# Side-chain substitutions in a minibinder for a DUF6362 protein

The target is a DUF6362 domain-containing protein from Acetobacteraceae.

Target sequence: MTTPQPTAWPQKTQRRAAAGRPDASPEAQALIACLEEAGATLLSLPPTGFSPHLRTTALPVLREAAESYGWSLTELRAPMPSAARISRMDKAMGYLALIPQDRYLLRRIVGCRALVHPIHGRHLFSWRRLGEALGADHKAVQRWHADGIRIILDGLRRQAAGID

Starting binder sequence: QHPYGWLLGVFLLILLILREARRRLEARIEEEGEESEEDAEERREDEEDIAFIERRIAEFRAAGVRPDREASRRYAQFLFGEDVEPLQ

Computed backbone of the complex, before any changes:
């Protein structure tokens, strides 16, 4: 199997790992990782009522992936999130409220960007996809995302300091 | 709490957004008359993501979950900010 990495598509996997960007402050990186964990948890929550385990599902995506990579279907089942992960998800979703209501553009960008595929680790909303949806250049969307993260950090710092 | 009606509504909203993104990509490719290798990869990723969300929706419906439209709308407004007036 020949690696495709250094040719026409060298950055595909880099976008998947955006949470580790070295040019963001350590606090910003930690917040982004927390939000991305919450988004992946949200996307992996099981339905209630019958069984939280869907390991025998015949969903086309899981079947196609198993055929492509040689996985068994029982191994492709999304992991059930622990109670601790769900609690962290609930707290992290509360962080979005620290972005003021009249700054909904920033809240939308941060919220959408947090949605990470729980199996493949890829963002459901790439910077390009967000830029097209908003009618904006994707580099501007990245800057606005950073602004939203900063606003959340400032709010968390005020809460930790007890300053109103 | 995690009322599953709201989660099904969130998945439906995500699906609509992803389908619109796919439509816009396909329209751009048709307008340009040529699909680059980057466009082909993006198309495959869109199809994979849409299929993933469709599977999640089907699982919730098979479990008997019905959408809670009011909670879903509130949650979408919170996450995606659809009720904020345009920035000037």
């Amino acid at each position: 199997m020949t690696t495709p990495q250094p040719t026409a598509w060298p950055q595909k996997t880099q976008r998947r790992a955006a949470a580790g960007r070295p040019d963001a402050s350590p606090e910003a990186q930690a917040l982004i990782a927390c939000l991305e964990e919450a988004g992946a948890t949200l996307l992996s929550l099981p339905p209630t009522g019958f069984s939280p385990h869907l390991r025998t599902t015949a969903l086309p995506v899981l079947r196609e992936a198993a055929e492509s990579y040689g996985w068994s279907l029982t191994e492709l089942r999304a992991p059930m999130p622990s109670a601790a992960r769900i609690s962290r998800m609930d707290k992290a979703m509360g962080y979005l409220a620290l972005i003021p209501q009249d700054r909904y553009l920033l809240r939308r960008i941060v919220g959408c960007r947090a949605l990470v595929h729980p199996i493949h680790g890829r963002h459901l909303f790439s910077w390009r996809r967000l830029g097209e949806a908003l009618g904006a250049d994707h580099k501007a969307v990245q800057r606005w995302h950073a602004d939203g993260i900063r606003i959340i950090l400032d709010g968390l710092r005020r809460q930790a300091a007890g300053i109103d | 709490q995690h009322p599953y009606g709201w989660l099904l509504g969130v998945f439906l909203l995500i699906l609509l957004i992803l389908r619109e993104a796919r439509r816009r990509l396909e329209a751009r490719i048709e307008e340009e008359g040529e699909e680059s290798e980057e466009d082909a990869e993006e198309r495959r990723e869109d199809e994979e993501d849409i299929a993933f969300i469709e599977r999640r929706i089907a699982e919730f419906r098979a479990a008997g979950v019905r959408p809670d439209r009011e909670a879903s709308r509130r949650y979408a407004q919170f996450l995606f900010g659809e009720d904020v007036e345009p920035l000037q």

All structures and binding outcomes here are computed from models of the two proteins together, not measured.

## Helix 2 and the target's arginines

Trial 1: What does the binder substitution E38I do in helix 2?

Prediction: Binding stays about the same. Neither glutamate nor isoleucine holds a steady contact with the target here. The starting design remains the baseline, which changes only when a variant outranks it.

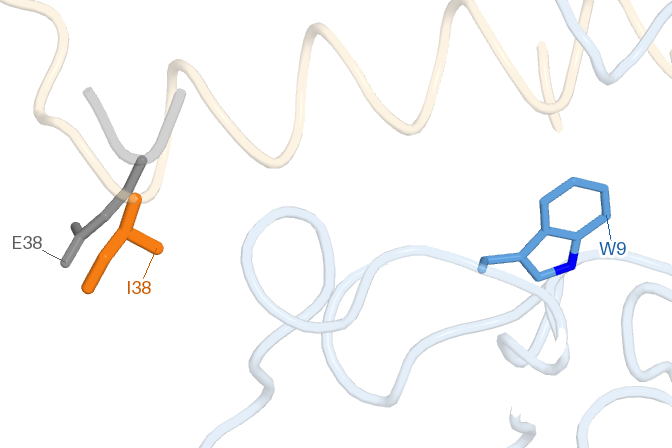
E38I with target W9, showing the old side chain in gray, the new one in orange and the target in blue. The close-ups each come from a single predicted structure, whose polar contacts are dashed; the description keeps to bonds found in a majority of the models.

Trial 2: What happens when E48Q removes a charge farther along this helix?

Prediction: The variant is level with the baseline. A salt bridge to target R122 becomes a hydrogen bond, which may be an adequate replacement. Binder Y4 also gains a hydrogen bond to the backbone of target T48.

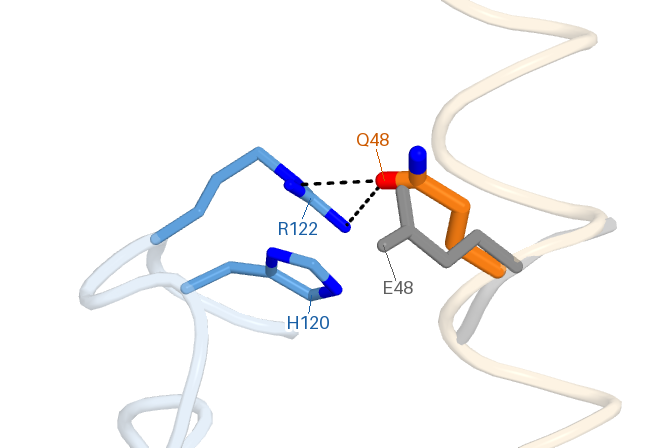
E48Q with target H120 and R122, the old binder overlaid on the new pose.

Trial 3: How does D46W+E48N fare, replacing two acids at once?

Prediction: There is little change in binding. Binder W46 rests against target R129, where aspartate forms a salt bridge, and N48 loses hold of target R122. Arginine has a flat head and a hydrocarbon stem, so packing against it may partly offset the lost charge pairing.

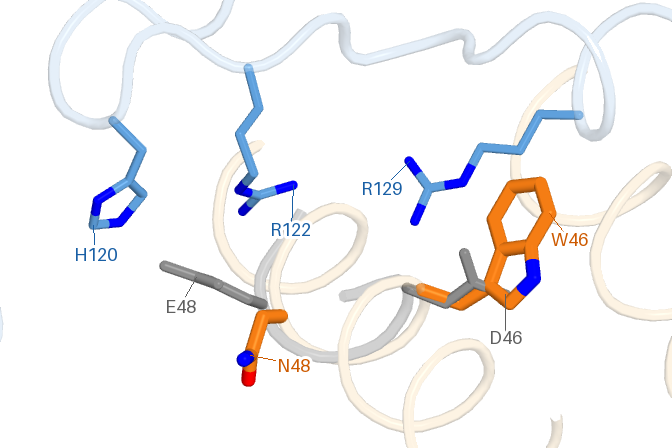
D46W+E48N with target H120, R122 and R129.

Trial 4: What comes of trimming a side chain with E45A?

Prediction: The two designs are comparable by the score. Binder E45 pairs with target R15 and leans on R122, while alanine only grazes target R122 and R129. The glutamate's contacts appear dispensable.

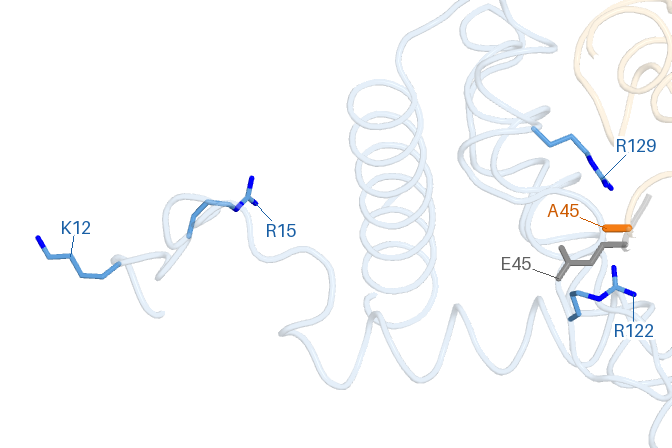
E45A with target K12, R15, R122 and R129.

Trial 5: Does E48D, the same charge on a shorter side chain, alter binding?

Prediction: Not appreciably. Aspartate scarcely reaches target R122, and the salt bridge disappears. Elsewhere, binder L79 meets target L96 and binder F52 leaves target L43. With glutamine, asparagine and aspartate all tolerated, the bridge from position 48 looks optional.

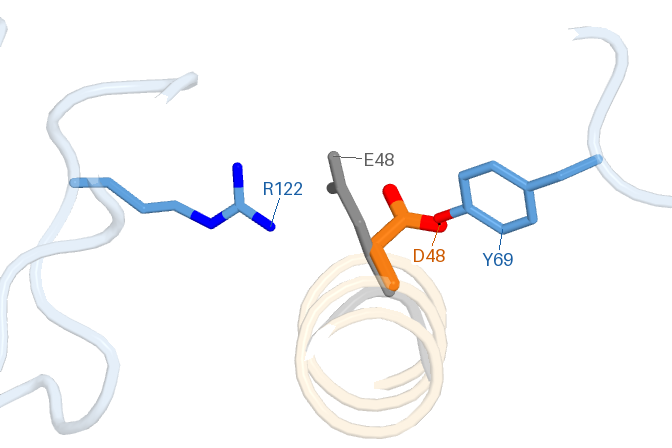
E48D with target Y69 and R122, the old binder overlaid on the new pose.

Trial 6: What about D49P, one position along?

Prediction: This substitution is predicted to weaken binding greatly, and it is dropped. Binder D49 forms salt bridges with both target R122 and R129. The proline variant cannot be placed reliably on the target, so its contacts are unknown. Proline removes the charge and lacks the backbone NH that a helix relies on, and either could account for the loss.

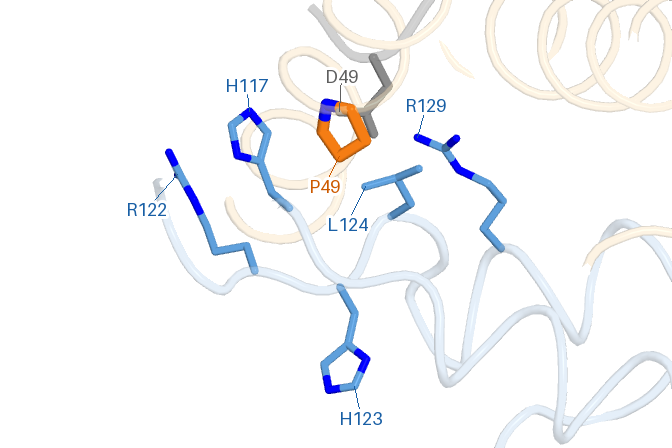
D49P with target H117, R122, H123, L124 and R129.

## Nonpolar contacts on helices 2 and 3

Trial 7: How does D46L+F78L do, placing a leucine in each helix?

Prediction: The pair is predicted to strengthen binding and becomes the baseline. Binder L46 trades the salt bridge with target R129 for packing, while binder E42 picks up a bridge to that arginine. On helix 3, F78 lies against target M93, L96 and A97, whereas L78 keeps A97. R129 may benefit from having both a nonpolar neighbor and a charged partner, but neither substitution is tested alone, so neither can take the credit.

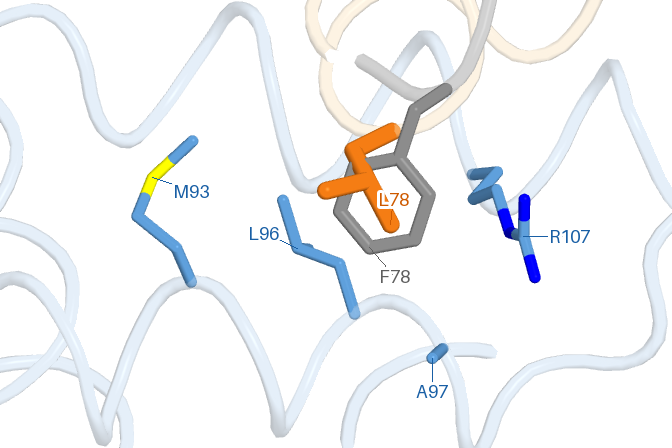
F78L with target M93, L96, A97 and R107.

Trial 8: What is the effect of I53V, which removes one carbon from helix 2?

Prediction: Binding is essentially unchanged. Isoleucine only brushes target L43 and L124, and valine makes no lasting contact, so there is probably little to lose. The baseline keeps I53.

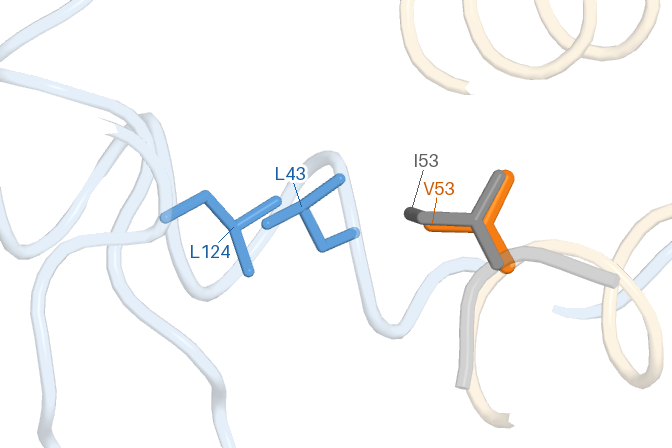
I53V with target L43 and L124.

Trial 9: What follows from changing two phenylalanines with F60Y+F80L?

Prediction: The result is roughly a tie, and the baseline stands. Binder Y60 retains the packing against target P46 and P47 and adds hydrogen bonds to the backbone of L45 and P46. Binder L80 still touches target C112, but lacks F80's contact with L115 and backbone hydrogen bond to R108. A gain and a loss may cancel, or both may be small.

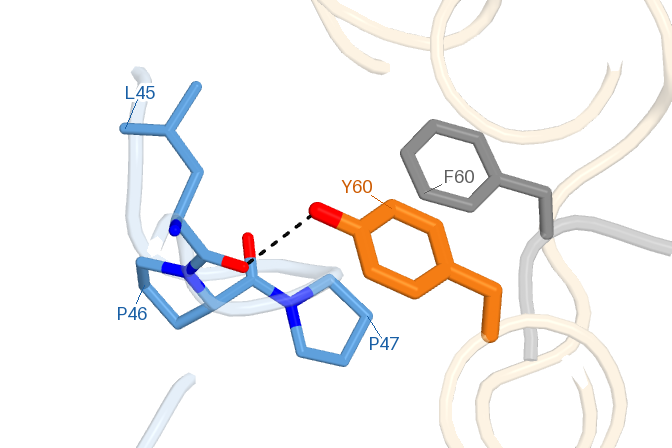
F60Y with target L45, P46 and P47.

## Helix 1 and the target's leucine patch

Trial 10: Where does L7M+Y75I, in helices 1 and 3, rank?

Prediction: It is inferior by the score and is set aside. Binder L7 touches target L42 and L45, but methionine keeps only L45. Binder I75 loses the tyrosine's contact with target M93, and binder L79 comes away from M93 too. Reduced nonpolar packing is a plausible cause, though either site could be responsible.

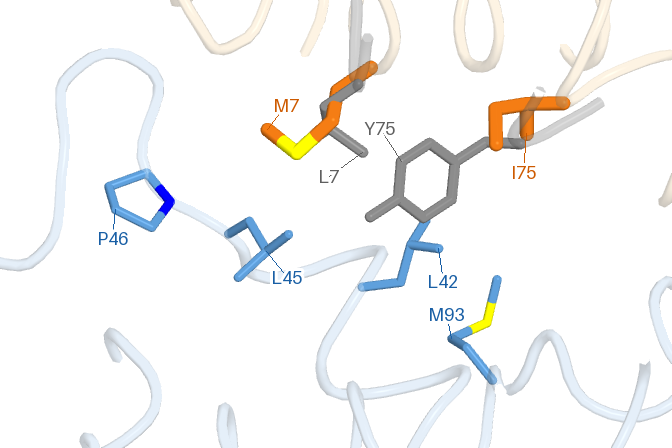
L7M+Y75I with target L42, L45, P46 and M93.

Trial 11: And where does L7V rank on its own?

Prediction: Valine is superior by the score and joins the baseline. Though smaller, it still reaches target L42 and L45, and binder F11 gains a contact with L42. A compact side chain may let helix 1 settle more snugly against this patch.

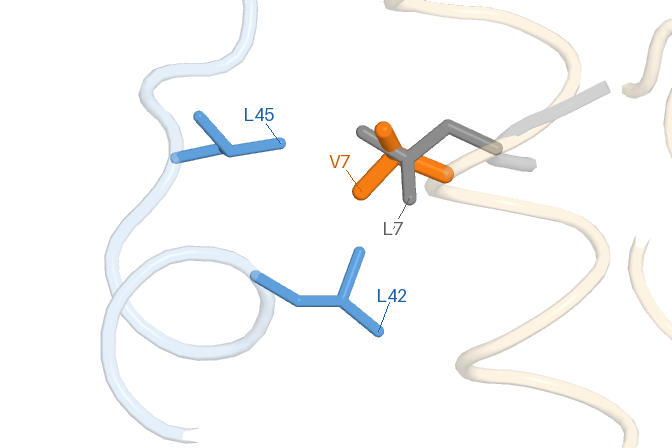
L7V with target L42 and L45.

Trial 12: What does V10I do, one turn along helix 1?

Prediction: The extra carbon is predicted to strengthen binding, and I10 is carried forward. Both side chains merely skim target L42, so the local contacts do not explain the result. A backbone hydrogen bond appears between binder Q77 and target R107, but its connection to the substitution is unclear.

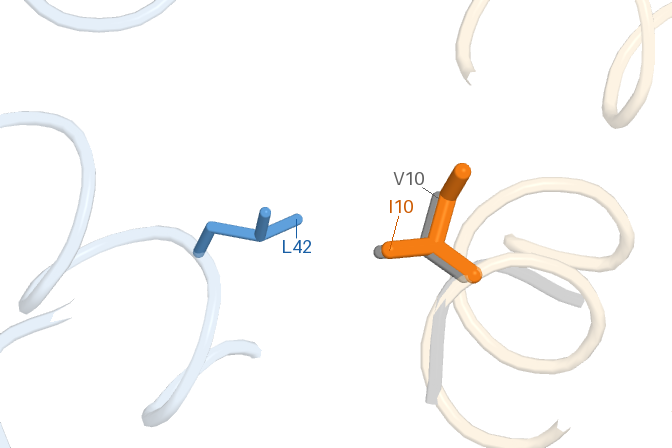
V10I with target L42.

## Charged and nonpolar neighbors across helices 2 and 3

Trial 13: How does binding respond to E42D+F60H in helix 2?

Prediction: It is expected to weaken, so neither substitution is kept. Binder D42 preserves the salt bridge to target R129. Binder H60 touches target P47 and hydrogen-bonds to the backbone of L45, but gives up P46. Phenylalanine and tyrosine both cover the two prolines, so the smaller, more polar ring may suit them less well. The shorter acid could also contribute.

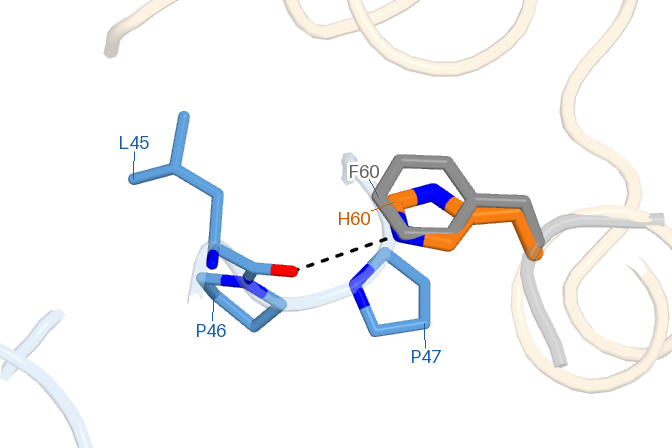
F60H with target L45, P46 and P47.

Trial 14: What happens when Q77D adds a charge to helix 3?

Prediction: Binding holds about steady, and Q77 stays. In place of the backbone hydrogen bond to target R107, aspartate forms a salt bridge with it, and also touches and hydrogen-bonds to target Q101. The cost of drawing a charge out of water may offset these additions.

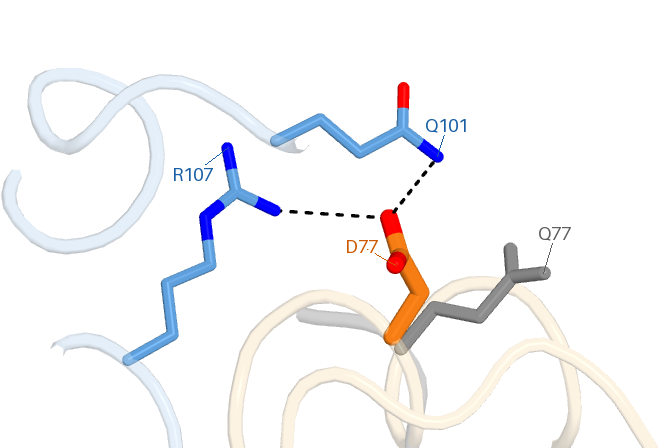
Q77D with target Q101 and R107.

Trial 15: What does E45R+L78Y, a reversed charge plus an aromatic ring, do?

Prediction: Together they are predicted to weaken binding, leaving the baseline in place. Binder E45 now forms a salt bridge with target R122, and arginine instead puts two positive charges close together. Binder L78 touches target M93 and A97 in this baseline, while tyrosine keeps only A97. Repulsion would fit the earlier tolerance of neutral alanine at 45, but lost packing at 78 may matter as well.

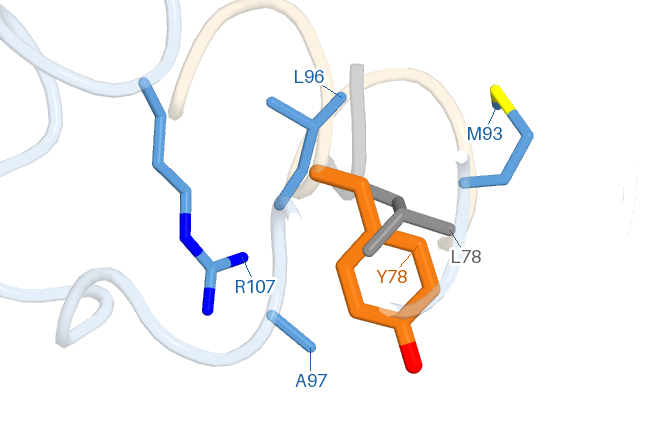
L78Y with target M93, L96, A97 and R107.

Trial 16: How does E38L in helix 2 compare with the baseline?

Prediction: It ranks about equally and is not adopted. Binder E38 now lies against target R128 and forms a salt bridge with it, while leucine has no stable contact. That bridge seems to add little.

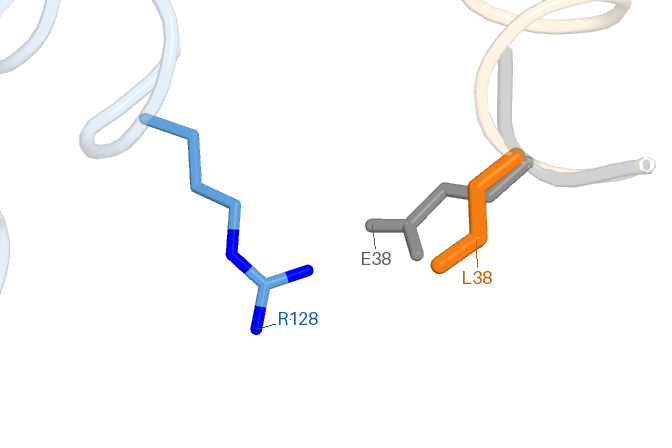
E38L with target R128, the old binder overlaid on the new pose.

## The whole interface

The best design overall comes from trial 12. It carries L7V+V10I+D46L+F78L and is far superior to the start by the score.

Final binder sequence: QHPYGWVLGIFLLILLILREARRRLEARIEEEGEESEEDAEERRELEEDIAFIERRIAEFRAAGVRPDREASRRYAQLLFGEDVEPLQ

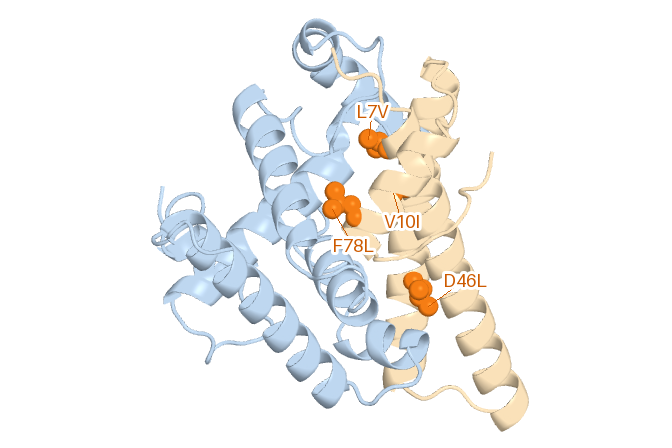
The final complex, with the target in pale blue, the binder in pale orange and the side chains of L7V+V10I+D46L+F78L as orange spheres.

The predictions favor a binder that combines nonpolar packing with acids facing target R122 and R129. Binder D49 bridges both arginines, supported by E42 and E45, while leucine at 46 packs against R129. The acids at binder positions 38, 45 and 48 each tolerate a neutral replacement.

Near target L42 and L45, the favored binder residues are valine at 7 and isoleucine at 10. A six-membered aromatic ring at 60 covers target P46 and P47. Binder Y75 and L78 cover target M93 and A97, although the evidence for positions 46, 60, 75 and 78 comes only from paired substitutions. Binder F52 and R56 also engage the patch around target L43, but are never varied.

The predictions argue most strongly against proline at binder position 49. More tentatively, they disfavor a positive charge at 45 and side chains that give up packing on target L42, P46 or M93.